Biochemist: The target is a CBS domain-containing protein: MLLVRHIMKKNVLVLTEDATVKDTLDLMLENYAGSVVIVDKETGRKPIGIVTERDILSKIVNLRKPLETPIKEIMSSPVITISPDEPVEKAAELMTEKKIKKLPVVENGELVGIITLTDIVASGVKLEEAVLRELARWFPIRKRQLMGG

The starting nanobody, numbered sequentially, is: QVQLVESGGGLVQTGDSLRLSCAASGRTVSITAMGWFRQAPGKERELVAAIYWNDGRTYYADFAKGRFTISRDNAKNMLYLRMSSLKPEDTAVYYCAARSFFSPDFKESNFQYWGQGTQVTVSS

Co-folded model of the target and the binder:
């Protein structure tokens, strides 16, 4: 059985809760990343939220809020996490259920990695038909490529 | 981007102490950990010590335990390495390194930003 720990990435892009939207954007751009995990200020290792490009677009840019806004005001909280000892199928089910593409992986209350929908697909694990259907609906493949475009 | 500049290297005698410094500048708010690596001629670069930036939790390579102390000053964005009881095998170029992402590992590949290095030479 393939576990989350077998396919998770150990390098996780993070910022603390008192970082700004500007800090987050700069980090995303430098690392070509679409999301950042927000961690506690005291240790820097306990995930408390996650912020995506869509969050910034919808909550900051569209509403014309300043880039100096603290990231904790727009992060998804409480953060949804998974144990490294869970089956990969469980990660996929959770992503479908919560409509998210990334899960911080937590062991003993501390961050140990991150698992993404891309990682699960690349692993070749067989998913239940219902899970596959919801993933395809929620995270569509580019239709132009599929339609001969 | 983060820029790192080391200082404090030089020629010393066996048994001496030496303190290395590293100044970080640029987007330092994103730093999650810093560390010191070293590279002797003909060898691979190896970890000496690392420190988590927020709470100061440290990690040391076996050869450094008891002889070397890593520390930081968050307000000044400074990283330090105090080396004592220096031996000829400690002769190397010492590099300051930093990263903007979390990892439970402190391998060379876990660090994005590197200084130019400072030479430490320990004579008999």

Structural biologist: All structures and binding effects here are computed, not measured.

Biochemist: What does F101S do in the nanobody's CDR3?

Structural biologist: F101 rests against target N11 and L13. Computed binding falls sharply, leaving no reliable pose. Serine is probably too small and polar to replace the ring.

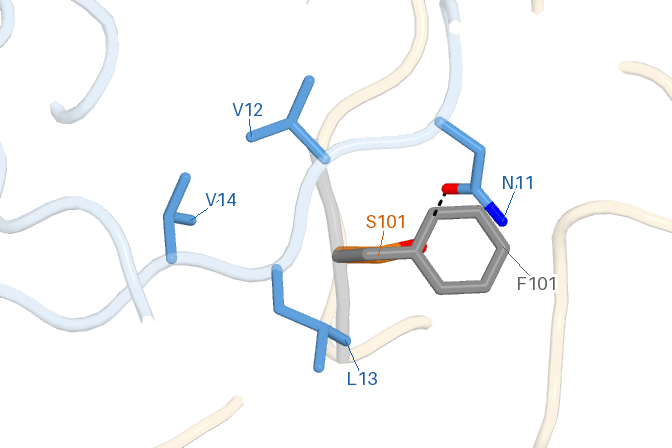
F101S near target N11, V12, L13 and V14, with the old side chain gray, the new orange and the target blue. The close-ups each come from a single predicted structure, whose polar contacts are dashed; the text counts only contacts that most of the models share.

Biochemist: And S100T+S103P?

Structural biologist: S100 grazes target L13, V14 and L27, while S103 hydrogen-bonds to target N11. The pair is predicted to be strongly deleterious. T100 changes little, but proline cannot make that hydrogen bond, a plausible cause.

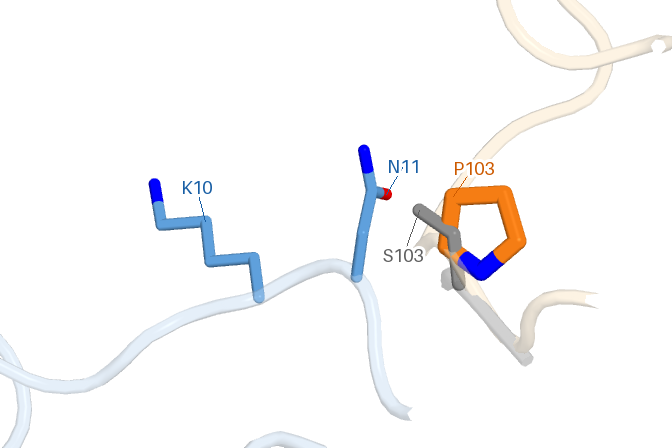
S103P beside target K10 and N11.

Biochemist: What about R27K, in CDR1?

Structural biologist: R27 forms salt bridges with target D26 and E30. Computed binding goes up, so this becomes the parent sequence. Lysine keeps the positive charge but only brushes D26, and the contacts don't explain the gain.

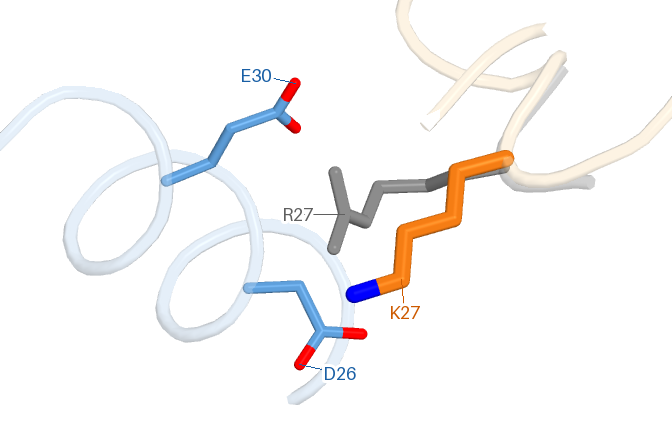
R27K with target D26 and E30.

Biochemist: How does F102R+P104E fare?

Structural biologist: F102 lies against target V14, R45 and L111, with a backbone hydrogen bond to V12. P104 touches target K10 and V112. The modelled interface deteriorates severely, with no dependable pose. Both substitutions bring charge to partly hydrophobic surfaces, so either could be responsible.

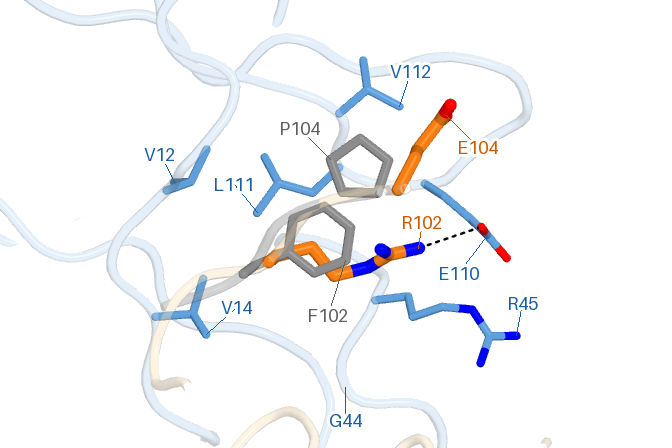
F102R+P104E among target V12, V14, R45, L111 and V112.

Biochemist: Next, D55Y+Y113H?

Structural biologist: D55, in CDR2, touches target T43 and forms a salt bridge with R45. Y113, in CDR3, hydrogen-bonds to target E30. Computed binding drops steeply, and the placement is uncertain. Losing either polar interaction might account for it.

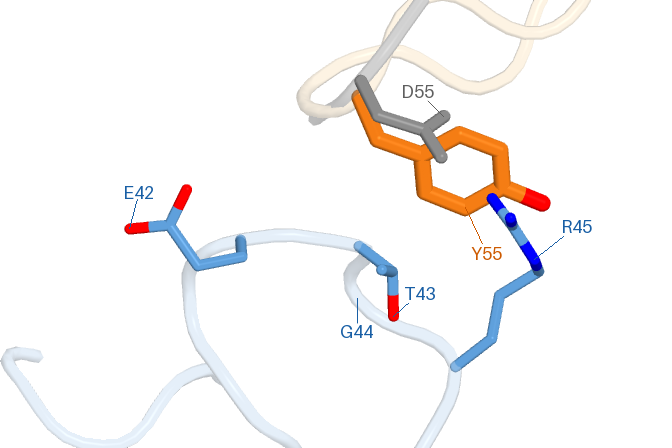
D55Y, laid onto the parent's pose, near target T43 and R45.

Biochemist: What happens with T32K+P104G?

Structural biologist: T32, in CDR1, skims target V14, and P104 meets target K10 and V112. The prediction is strongly deleterious, without a trustworthy pose. Lysine may crowd the surface, or glycine may loosen CDR3.

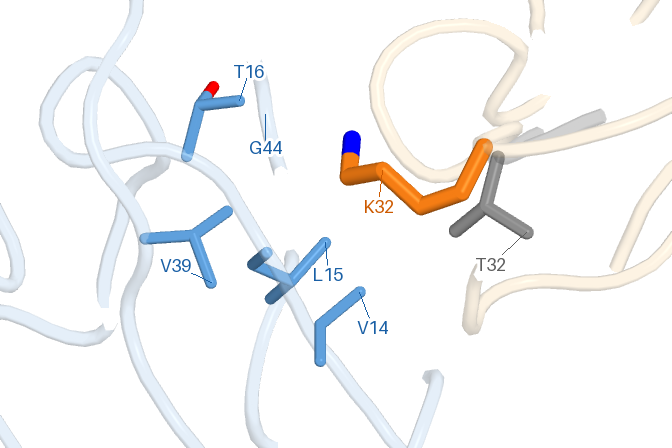
T32K near target V14, L15 and T16.

Biochemist: And D55Y+S100L?

Structural biologist: D55 pairs with target R45, while S100 sits lightly against target L13, V14 and L27. Computed binding goes far down, and no convincing pose emerges. Two losses involving D55Y suggest its charge matters, though neither isolates it.

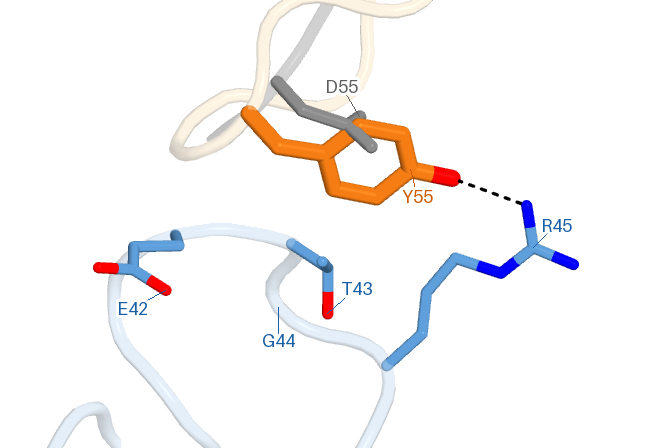
D55Y beside target E42, T43, G44 and R45.

Biochemist: How about V29P+F102R?

Structural biologist: V29, in CDR1, contacts target D23, and F102 covers target V14, R45 and L111. The modelled interface deteriorates greatly, with no settled placement. Arginine may be unwelcome beside hydrophobic residues and the positive R45, but proline could contribute.

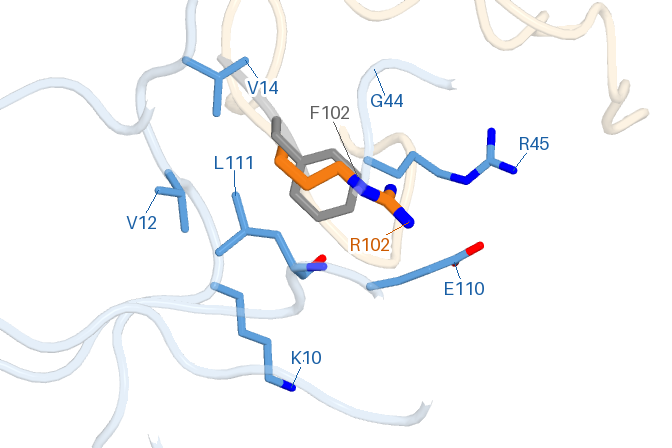
F102R near target V12, V14, R45 and L111.

Biochemist: What comes of N54R+D105G?

Structural biologist: N54, in CDR2, hydrogen-bonds to the backbone of target K41 and touches T43 and G44. D105, in CDR3, forms a salt bridge with target K10. Computed binding goes down. R54 gains a hydrogen bond to target T16 and a salt bridge with D18, but these apparently don't offset losing the K41 and K10 interactions.

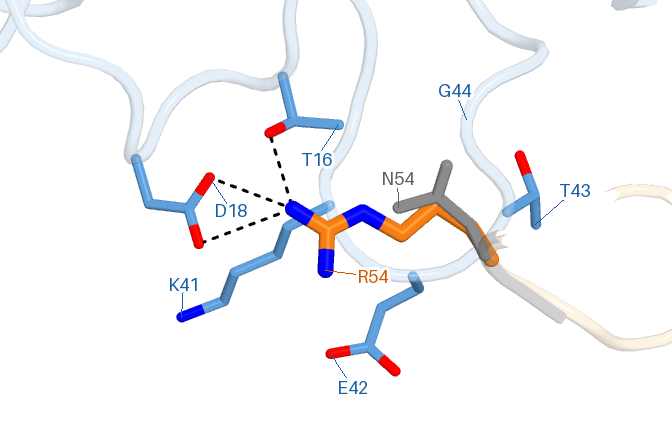
N54R with target T16, D18, K41, T43 and G44.

Biochemist: And V29P+R57D?

Structural biologist: V29 meets target D23. R57, in CDR2, lies against the like-charged target R45 and pairs with E110. This candidate is predicted to be deleterious. P29 only grazes target L15, and D57 hardly reaches R45. Removing the repulsion apparently doesn't repay the lost contacts.

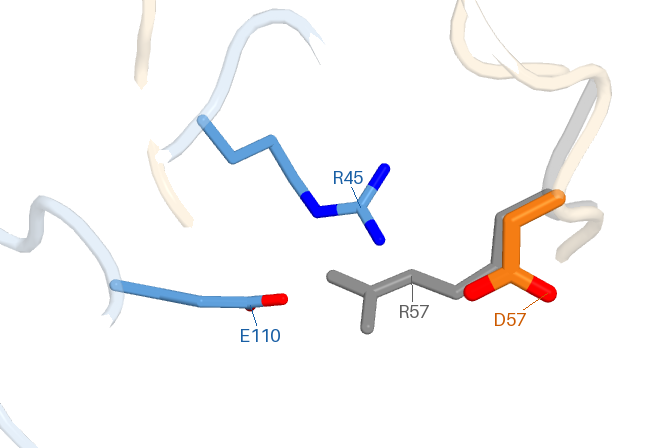
R57D near target R45 and E110.

Biochemist: What does Y113W do alone?

Structural biologist: Y113 hydrogen-bonds to target E30. The modelled interface deteriorates. Tryptophan finds no lasting contact, and the binder's D105 and N110 lose their links to target K10 and N11. The tyrosine hydroxyl probably suits that carboxylate better.

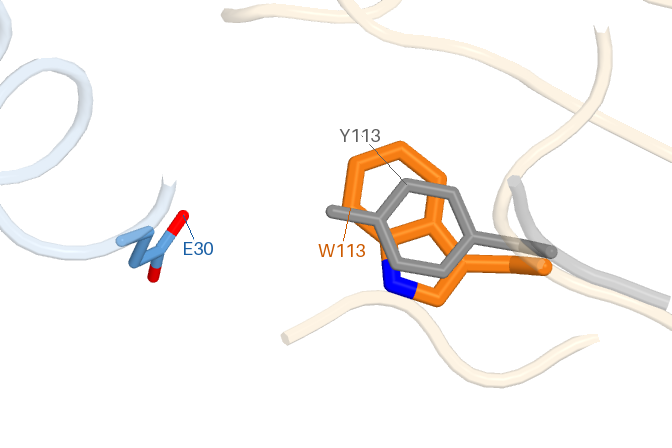
Y113W beside target E30.

Biochemist: What about Y52A+F102L?

Structural biologist: Y52, in CDR2, leans on target R45, and F102 covers target V14, R45 and L111. The pair is predicted to be neutral, so the parent stays. Alanine nearly loses R45, while leucine keeps phenylalanine's contacts, including the backbone bond to target V12. An aromatic ring seems unnecessary at 102.

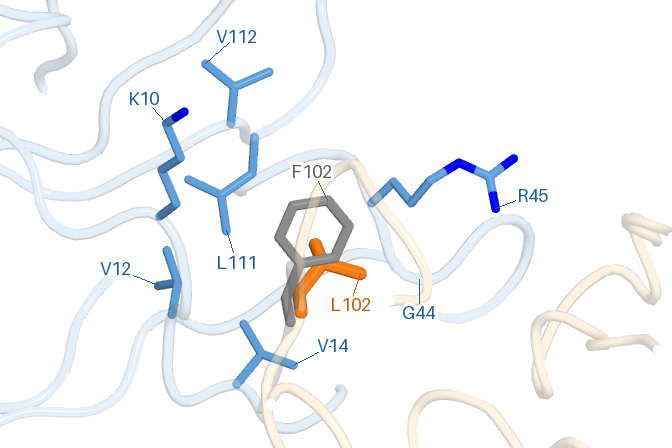
F102L among target V12, V14, R45 and L111.

Biochemist: And F102L+S103N?

Structural biologist: F102 occupies that same patch, and S103 hydrogen-bonds to target N11. Computed binding rises, and both substitutions enter the parent sequence. Leucine preserves the packing, while asparagine keeps the N11 bond and also touches target K10. That extra reach may help, though neither substitution is isolated.

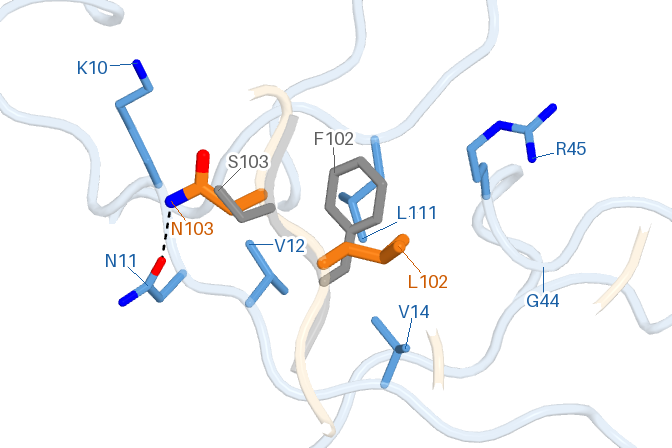
F102L+S103N with target K10, N11, V12, V14, R45 and L111.

Biochemist: How does N103T+D105G compare?

Structural biologist: N103 touches target K10 and hydrogen-bonds to N11, while D105 pairs with K10. Computed binding declines. T103 hydrogen-bonds to both N11 and the K10 backbone, but G105 makes no stable contact. The missing salt bridge, or added loop flexibility, may be the cost.

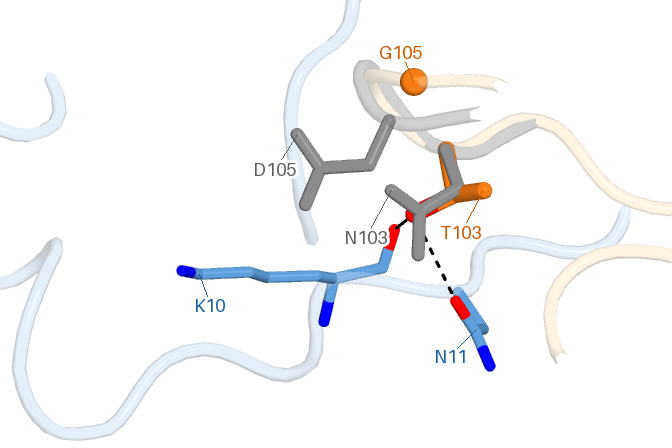
N103T+D105G beside target K10 and N11.

Biochemist: Then V29I+P104Y?

Structural biologist: V29 contacts target D23, and P104 now only brushes target K10 and V112. The pair is predicted to be beneficial and joins the parent sequence. I29 reaches target A19 as well as D23. Y104 lies against target R45, L111 and V112 and hydrogen-bonds to the L111 backbone. Both larger side chains plausibly fill unused space.

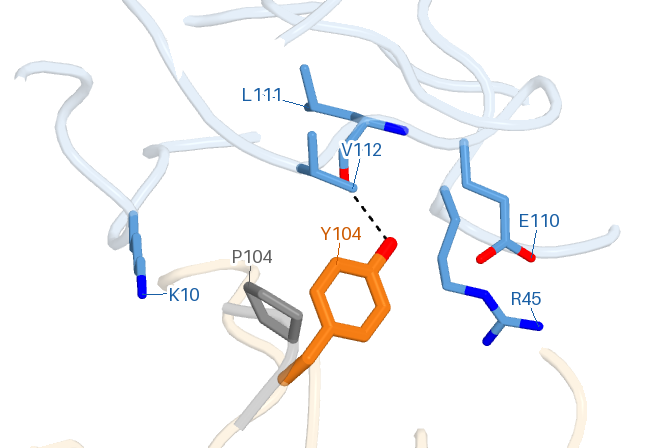
P104Y near target R45, L111 and V112.

Biochemist: What of Y104F+Y113A?

Structural biologist: Y104 hydrogen-bonds to the backbone of target L111, and Y113 to target E30. The modelled interface gets worse. F104 keeps target R45 and V112 but loses L111, while A113 has no persistent contact. Both hydroxyls disappear, so either may matter.

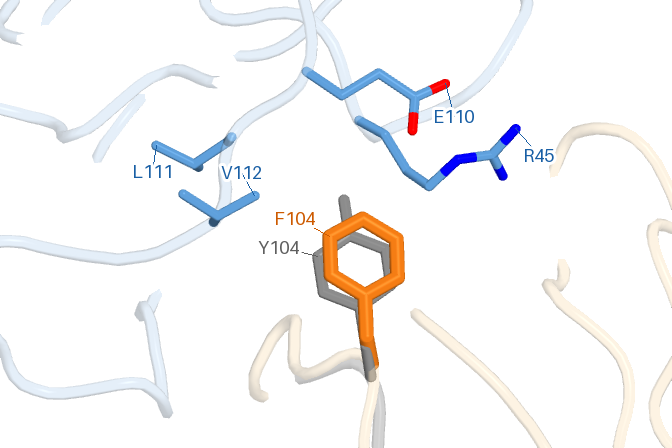
Y104F with target R45, L111 and V112.

Biochemist: And N54Q?

Structural biologist: N54 hydrogen-bonds to the backbone of target K41 and touches T43 and G44. Computed binding is essentially unchanged, so the parent stays. Glutamine loses that bond but adds contact with target T16, perhaps an even trade.

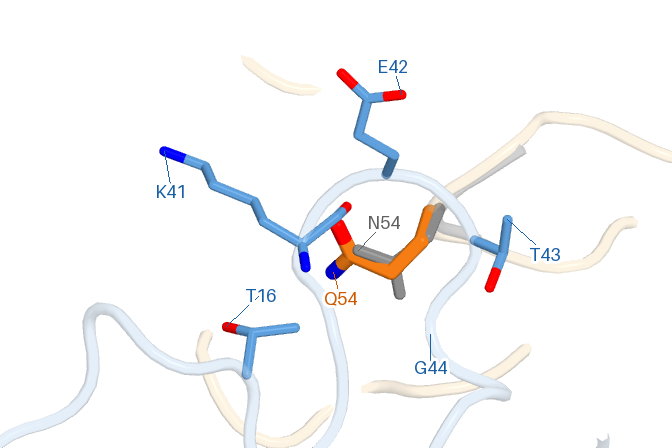
N54Q near target T16, K41, T43 and G44.

Biochemist: Which design comes out best overall?

Structural biologist: The one carrying R27K+V29I+F102L+S103N+P104Y, with a confidently modelled interface and predicted binding far above the start: QVQLVESGGGLVQTGDSLRLSCAASGKTISITAMGWFRQAPGKERELVAAIYWNDGRTYYADFAKGRFTISRDNAKNMLYLRMSSLKPEDTAVYYCAARSFLNYDFKESNFQYWGQGTQVTVSS

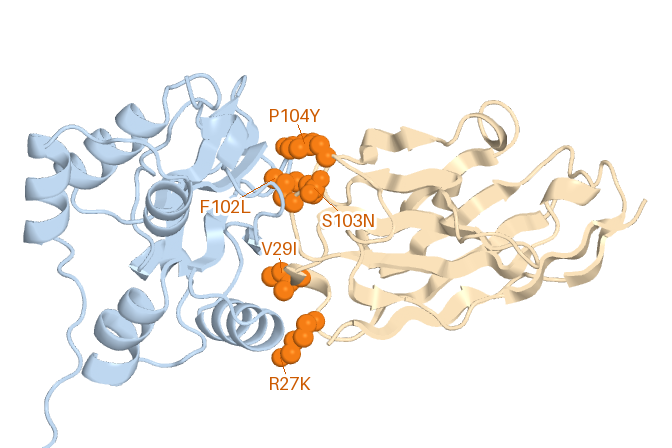
The final complex, target pale blue and binder pale orange, with substituted side chains as orange spheres.

Biochemist: So what does this target want from a binder?

Structural biologist: The predictions favor a CDR3 that lies along target K10 to V14 and reaches L111 and V112. That means phenylalanine at binder position 101, a hydrophobic residue such as leucine at 102, a hydrogen-bonding side chain such as asparagine at 103, and tyrosine at 104. Around this core they favor binder Y113 facing target E30, binder D55 paired with target R45, and lysine at 27 and isoleucine at 29 against the target helix bearing D23 and D26. Binder position 54 accepts either asparagine or glutamine.

They disfavor serine at 101 and tryptophan at 113. On the weaker evidence of paired substitutions, they also argue against arginine at 102, proline at 29 or 103, glutamate at 104, glycine at 104 or 105, and giving up the negative charge at 55.